A tyrosine on a helix of the target, the putative gamma-glutamylcyclotransferase of Methanocella sp. CWC-04, marks this binding site, with an arginine beside it and glutamates nearby. The starting design is a helical minibinder of 69 residues. All structures and outcomes here come from a structural model, so they are plausible predictions that no experiment has checked.

Target sequence: MEILNTNSNFLSPVMEKSYNLFSYGTLMEEACVKEVIGRVPEMKPALVEGFHRFFDTDIGYYSARMETGVSIEGVLLMGLSDNEINSLDEYEGVRYGIYERAGVKARIVENGMVVDAFIYVKGKKRFIRH

Starting binder: MSILRQVRKKFPGLSEEEIKRIDNIFAEVFEKYTSDEELERLIKEAAEKYGQELTPELIEFMAEIVESV

In silico complex, binder last:
């Protein structure tokens, strides 16, 4: 009988998870990013196709929505940890329904490379105010 | 700026458990909020639900945050 120890041991975790975030508002600024996650990660100009950036008067900030045939320009924050993503979710008010985190493909401007990234878009919860 | 970061900055004596309860309070208030007139009532009701004592100063600050969103 072969030693099956190799199956379990050879399937060791390969690497820690690492995430990218595409930003198109306040998180494009190094100072803001440092305030939120405690460091400035690698930041690169990038594009996300199929989204439209607009000023959302309901919340007083820029937001994004899907729209075929257009792209949104922004900055890709690279190599983020789970904890850093949690801090960014808190910053964006995800729990309160202000923004929602979704997945997108981002194209890095300098080399055309496409990577998976998160994007914060307008949350599904509606605020009704006087 | 992050809602909870604003609270931590203005009231640095709050424990992490208190911040978690305040997070819950904000979540409930944002869910129910329909007018500025009811904000302090909603905050007080949620605080009672989650067992968090809030000073009048903190209640006012929390209401100001909700109004500004």
């Amino acid at each position: 009988m072969e030693i099956l120890n190799t199956n379990s041991n050879f399937l060791s975790p390969v690497m820690e998870k690492s995430y990218n975030l595409f930003s198109y508002g306040t998180l494009m600024e190094e100072a803001c990013v440092k305030e939120v996650i405690g460091r400035v990660p690698e930041m690169k100009p990038a594009l996300v196709e199929g989204f439209h950036r607009f000023f959302d008067t309901d919340i007083g900030y820029y937001s994004a929505r899907m729209e075929t045939g257009v792209s949104i320009e922004g900055v890709l924050l690279m190599g983020l940890s789970d904890n850093e993503i949690n801090s960014l979710d808190e910053y964006e008010g995800v729990r309160y329904g202000i923004y929602e985190r979704a997945g997108v493909k981002a194209r890095i401007v300098e080399n055309g490379m496409v990577v998976d990234a998160f994007i914060y878009v307008k949350g599904k919860k509606r605020f009704i105010r006087h | 700026m992050s809602i909870l970061r604003q609270v931590r900055k203005k009231f640095p004596g709050l424990s992490e458990e208190e911040i978690k309860r305040i997070d819950n309070i904000f979540a409930e208030v944002f869910e129910k909020y329909t007018s500025d007139e009811e904000l302090e009532r909603l905050i007080k009701e949620a605080a009672e639900k989650y067992g968090q004592e809030l000073t009048p100063e903190l209640i006012e600050f929390m209401a100001e945050i909700v109004e500004s969103v």

That tyrosine is Y96. At the start, the binder meets it with I3 from helix 1 and with D23, F26, A27 and F30 from helix 2. The binder's N-terminal stretch also lies against target E35, E90 and Y91. Each mutant is made from, and compared with, the best design so far, called the incumbent. Replacements and positions always refer to the binder.

## Mutant 1: positions 23 and 26

The replacements are D to I at position 23 and F to T at position 26, both in helix 2. D23 rests against target R95 and Y96, forming a salt bridge with the first and a hydrogen bond with the second, while F26 packs against Y96. Computed binding goes down, and the starting design stays. The mutant cannot be placed reliably on the target. Losing either the carboxylate or the aromatic ring could be responsible.

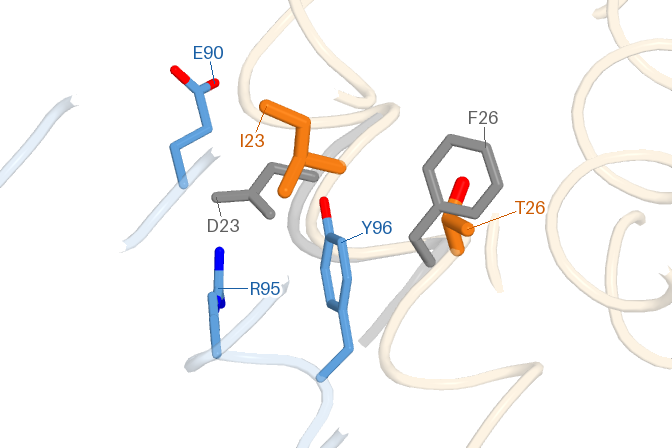
D to I at position 23 and F to T at position 26, laid onto the earlier pose, with old side chains gray, new ones orange and target E90, R95 and Y96 blue. Throughout, dashed lines are the polar contacts of just the one model drawn; the text counts only contacts that most of the models share.

## Mutant 2: positions 1 and 5

This mutant has M to P at position 1 and R to L at position 5. The terminal M1 only grazes target Y91, and R5 in helix 1 lies against target E35. Predicted affinity is much higher, and both replacements are carried forward.

P1 nestles among target Y61, E92, I98 and Y99, while L5 keeps the contact with E35. Elsewhere, binder K9 gains a salt bridge to E35, and binder F30 and E31 gain backbone hydrogen bonds with target K125. Proline's compact ring probably suits this largely aromatic patch, although its share cannot be separated from leucine's.

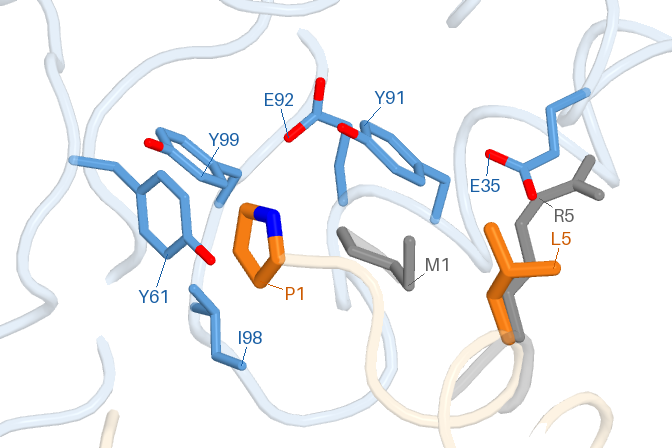
M to P at position 1 and R to L at position 5, with the old binder laid onto the new pose beside target E35, Y61, Y91, E92, I98 and Y99.

## Mutant 3: position 9

K to E at position 9 changes the helix 1 lysine that pairs with target E35. The mutant is predicted to bind far more weakly and is set aside. No dependable binding arrangement emerges, most likely because an attraction to E35 becomes a repulsion between carboxylates.

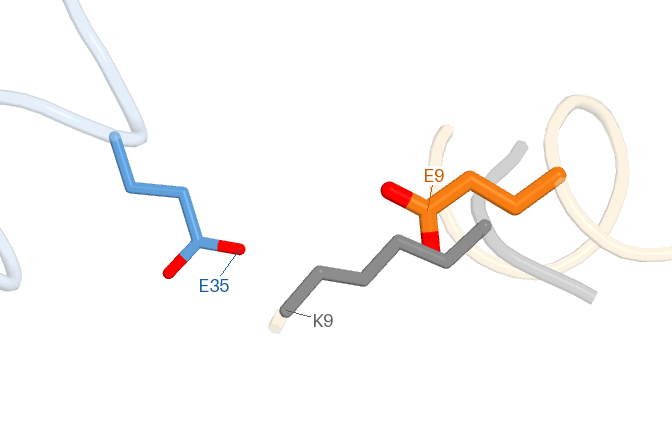
K to E at position 9, beside target E35.

## Mutant 4: positions 8 and 31

R to Q at position 8 comes with E to D at position 31. R8 in helix 1 forms a salt bridge with target E90, and E31 in helix 2 has a backbone hydrogen bond with target K125. Computed binding drops sharply, so the incumbent stands. The mutant's placement is uncertain. Glutamine lacks the charge to pair with E90, and aspartate favors a helix less than glutamate does, so either could contribute.

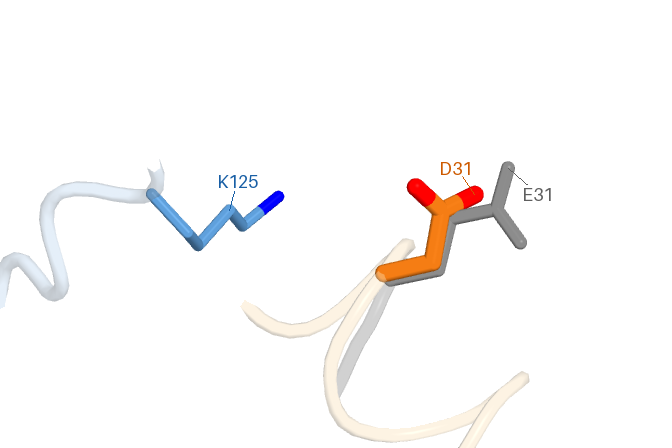
E to D at position 31, near target K125.

## Mutant 5: position 2

The replacement is S to G at position 2, where the serine in the N-terminal loop leans on target Y91. Computed binding goes up, and this mutant becomes the incumbent. G2 makes a hydrogen bond with Y91, backbone to backbone, and binder V66 gains a backbone hydrogen bond with target R129. Glycine's wider range of backbone angles plausibly lets the chain line up with Y91.

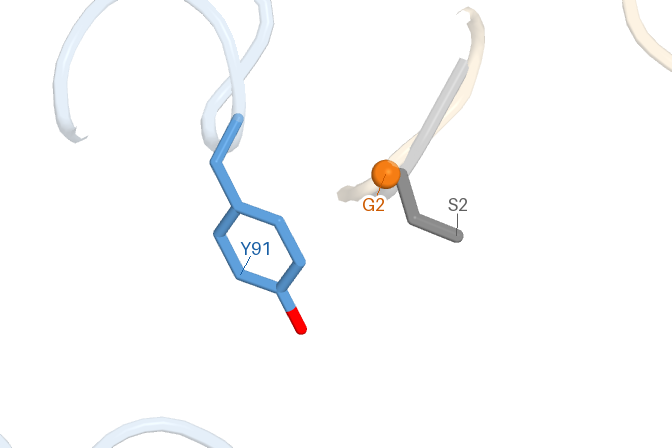
S to G at position 2, next to target Y91.

## Mutant 6: positions 5 and 67

Here L to M at position 5 joins E to N at position 67. L5 touches target E35 and Y91, and E67 in helix 4 has a backbone hydrogen bond with target R129. Predicted affinity is about the same, and neither replacement is kept. M5 retains leucine's partners and also reaches target V36, while N67 hardly meets R129. The changes may offset each other, or both may matter little.

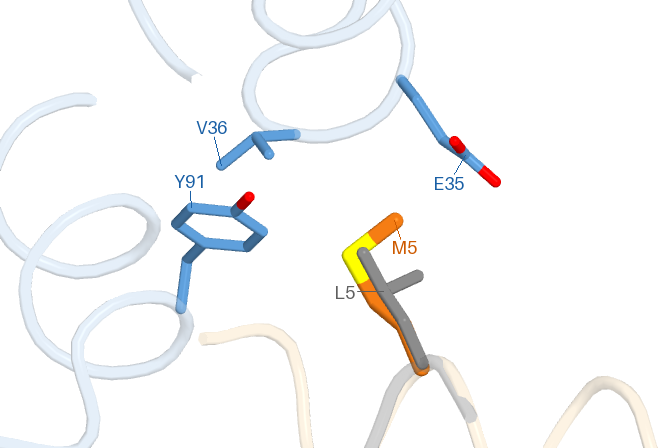
L to M at position 5, with target E35, V36 and Y91.

## Mutant 7: positions 23 and 67

The replacements are D to M at position 23 and E to K at position 67. D23 has its salt bridge to target R95 and hydrogen bond to Y96, and E67 its backbone bond with target R129. Predicted affinity is far lower, leaving the incumbent in place. The model finds no convincing fit. Methionine cannot reproduce aspartate's polar contacts, which is a likely cause, though this pair does not isolate it.

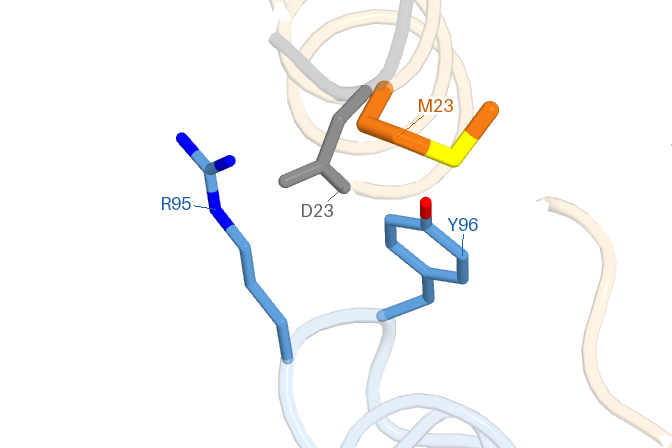
D to M at position 23, laid onto the earlier pose beside target R95 and Y96.

## Mutant 8: positions 27 and 34

A to S at position 27 is paired with T to F at position 34. A27 sits against target R95 and Y96, whereas the loop residue T34 has no lasting contact with the target. Computed binding goes down steeply, and the pair is dropped.

S27 touches the same residues, F34 forms a hydrogen bond between its backbone and that of target H130, and binder V66 loses its bond with target R129. These contacts do not readily explain so large a fall. A hydroxyl in a snug spot may be costly, or phenylalanine may shift the loop.

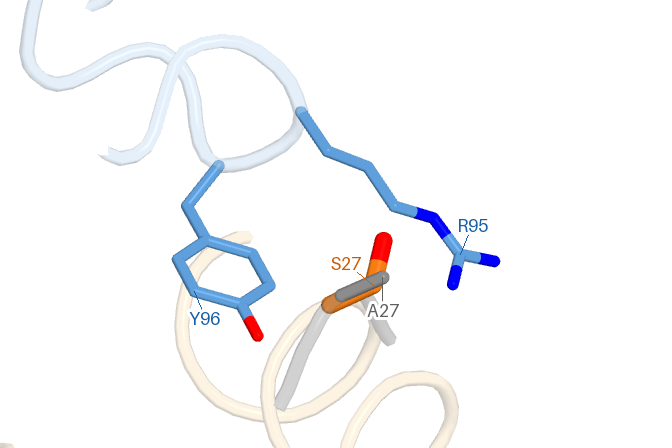
A to S at position 27, against target R95 and Y96.

## Mutant 9: position 69

V to A at position 69 shortens the binder's last residue, which contacts target I59 and I98. Computed binding is essentially unchanged, and valine stays. A69 only brushes target D58, I59, I98 and F127. Binder F30 picks up a contact with I98, and binder V66 loses its bond with target R129. Valine's packing seems dispensable, perhaps because F30 compensates.

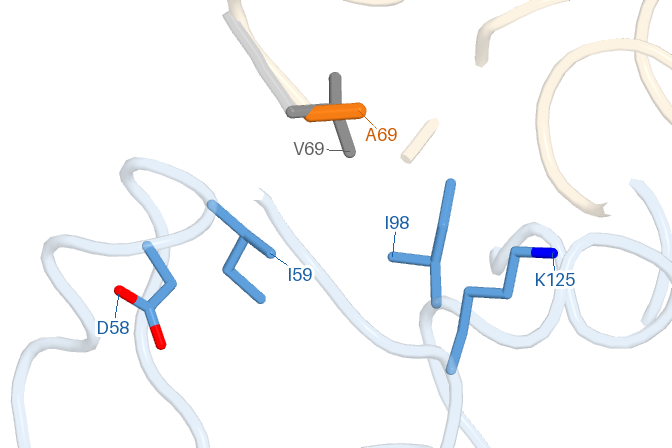
V to A at position 69, among target D58, I59, I98 and K125.

## Mutant 10: positions 23 and 27

This mutant combines D to E at position 23 with A to V at position 27. Both original residues lie against target R95 and Y96, with D23 supplying the salt bridge and hydrogen bond. It is predicted to bind much more weakly and is not kept.

Both new residues still touch R95 and Y96, and E23 preserves the salt bridge. However, it loses the hydrogen bond to Y96 and brings its charge close to target E90. The right charge may therefore need the right reach, though the branched valine could also crowd the interface.

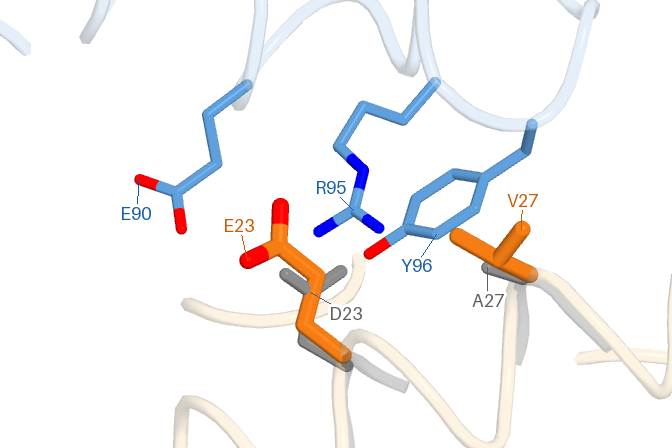
D to E at position 23 and A to V at position 27, with target E90, R95 and Y96.

## Mutant 11: positions 31 and 33

E to Y at position 31 accompanies Y to E at position 33. In this incumbent, E31 has no persistent target contact, and the loop residue Y33 just reaches target R129. Predicted affinity holds level, so the incumbent remains.

Y31 forms a hydrogen bond to the backbone of target R95, and both new residues touch target F127. Binder F30 and V66 gain packing with target I98 and R129 respectively, while binder E67 loses its bond with R129. Added contacts here evidently need not bring a net gain.

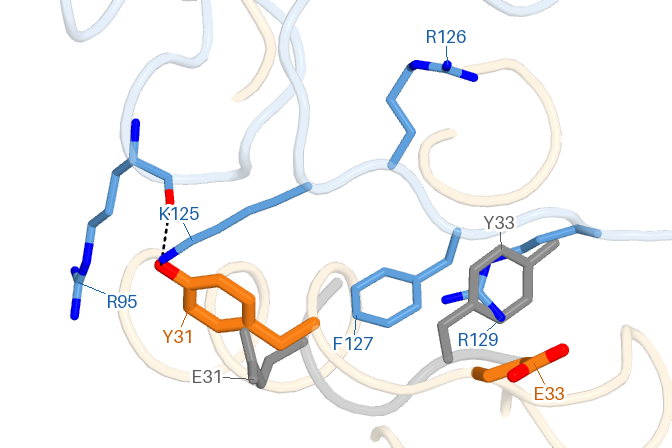
E to Y at position 31 and Y to E at position 33, near target R95, K125, R126, F127 and R129.

## Mutant 12: position 36

D to P at position 36 alters a helix 3 residue in glancing contact with target R129. The mutant is predicted to bind about as tightly as the incumbent and is not adopted. P36 rests on target H130, and backbone bonding with R129 passes from binder V66 and E67 to S68. The target's tail appears able to trade partners at little cost.

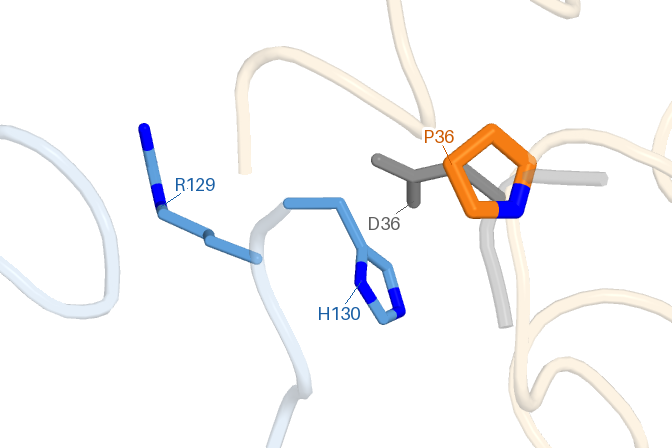
D to P at position 36, by target R129 and H130.

## Mutant 13: positions 1 and 5

The replacements are P to Y at position 1 and L to F at position 5. P1 packs against target Y61 and Y99, and L5 against target E35 and Y91. Computed binding falls a long way, and proline and leucine stay.

Y1 keeps Y61 and bonds backbone to backbone with Y91, but loses Y99. F5 touches target V36 and Y91 and leaves E35. The larger rings may fit this corner poorly, though neither can be blamed alone.

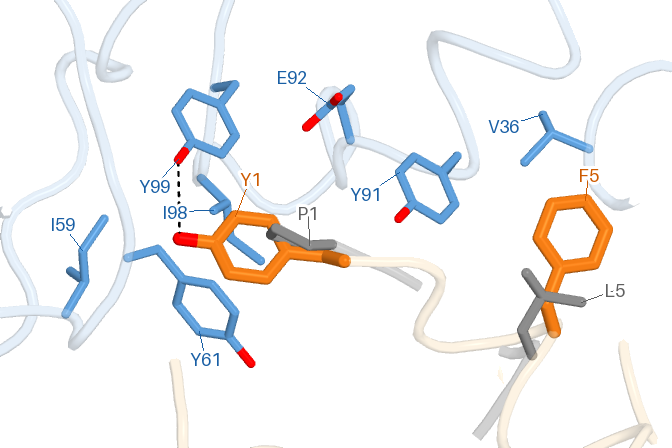
P to Y at position 1 and L to F at position 5, with target V36, I59, Y61, Y91, E92, I98 and Y99.

## Mutant 14: position 33

Y to W at position 33 enlarges the loop residue that lightly touches target R129. There is no real change in predicted affinity, and tyrosine is retained. W33 lies against target F127 and R129, but packing on this probably mobile tail seems to add little.

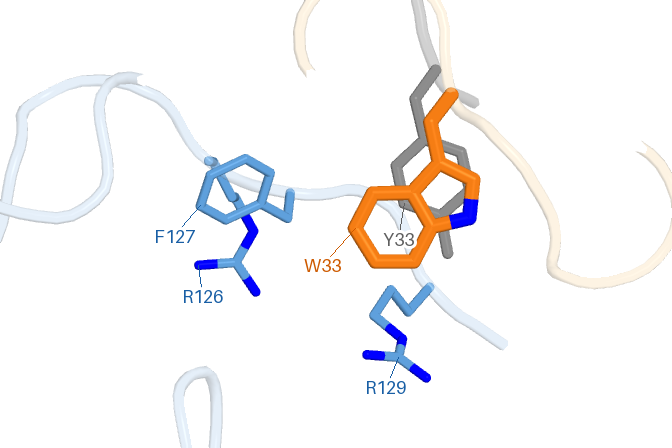
Y to W at position 33, beside target R126, F127 and R129.

## Mutant 15: positions 1 and 30

P to M at position 1 comes with F to K at position 30. P1 contacts target Y61 and Y99, and F30 in helix 2 contacts target Y96. Predicted affinity is much lower, and the incumbent holds.

M1 touches target Y61, E92, I98 and Y99 and has a backbone hydrogen bond with Y91, whereas K30 scarcely reaches target Y96 and K125. Lost aromatic packing at position 30 is a reasonable suspect, but so is the loss of proline's rigidity.

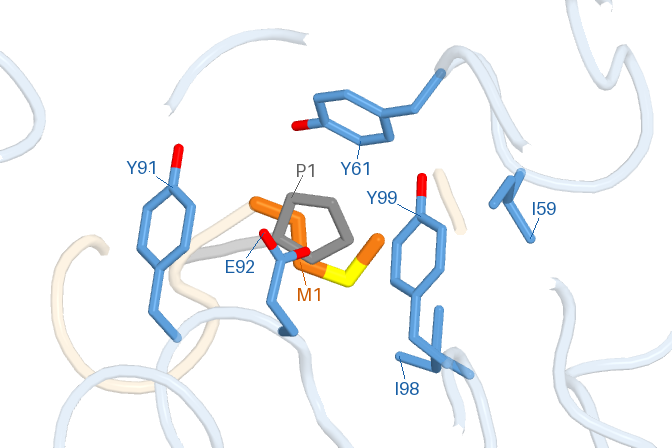
P to M at position 1, among target I59, Y61, Y91, E92, I98 and Y99.

## Mutant 16: positions 30 and 67

F to Y at position 30 is combined with E to K at position 67. F30 lies against target Y96, and E67 has its backbone hydrogen bond with target R129. The mutant is predicted to bind more tightly, and both replacements are kept.

Y30 spans target Y96, I98 and K125. K67 has no stable target contact, and binder V66 also loses its bond with R129. Tyrosine's broader packing is the likelier source of the gain, although an effect of the charge reversal cannot be excluded.

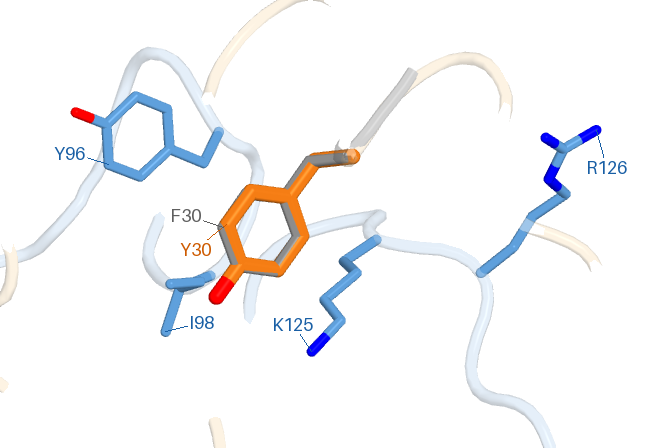
F to Y at position 30, with target Y96, I98, K125 and R126.

## The resulting design

The best design overall is mutant 16, which differs from the start by P1, G2, L5, Y30 and K67. Its predicted affinity is far higher than the starting design's, and its interface is modelled with confidence.

Final binder: PGILLQVRKKFPGLSEEEIKRIDNIFAEVYEKYTSDEELERLIKEAAEKYGQELTPELIEFMAEIVKSV

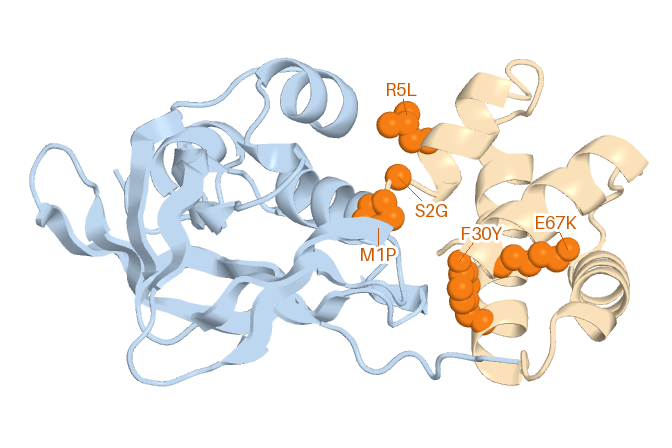
The whole final complex, with the target pale blue, the binder pale orange and the side chains that differ from the start as orange spheres.

## What the target wants

The predictions favor a helix laid across target R95 and Y96, with aspartate at position 23, a small alanine at 27 and aromatic rings at 26 and 30, the last preferably tyrosine. Binder I3 adds packing on Y96 and N24 a hydrogen bond to R95, though neither is varied. Every mutant that replaces D23, F26 or A27, or removes the ring at 30, has lower predicted affinity. All carry a second replacement, so these individual preferences are inferences.

At the N-terminus, the predictions favor proline at position 1 against target Y61 and Y99, glycine at 2 for backbone bonding with target Y91, and leucine or methionine at 5. Lysine at 9 pairs with target E35, and arginine at 8 may be worth keeping for target E90. Positions 2 and 9 have the most direct support, from single replacements.

The clearest thing to avoid is negative charge facing target E35. A longer acid near target E90 and bulky rings at positions 1 and 5 together are also suspect. Positions 33, 36 and 69 tolerate the replacements tried, and extra contacts with the target's tail, from F127 to H130, bring no evident gain in computed binding.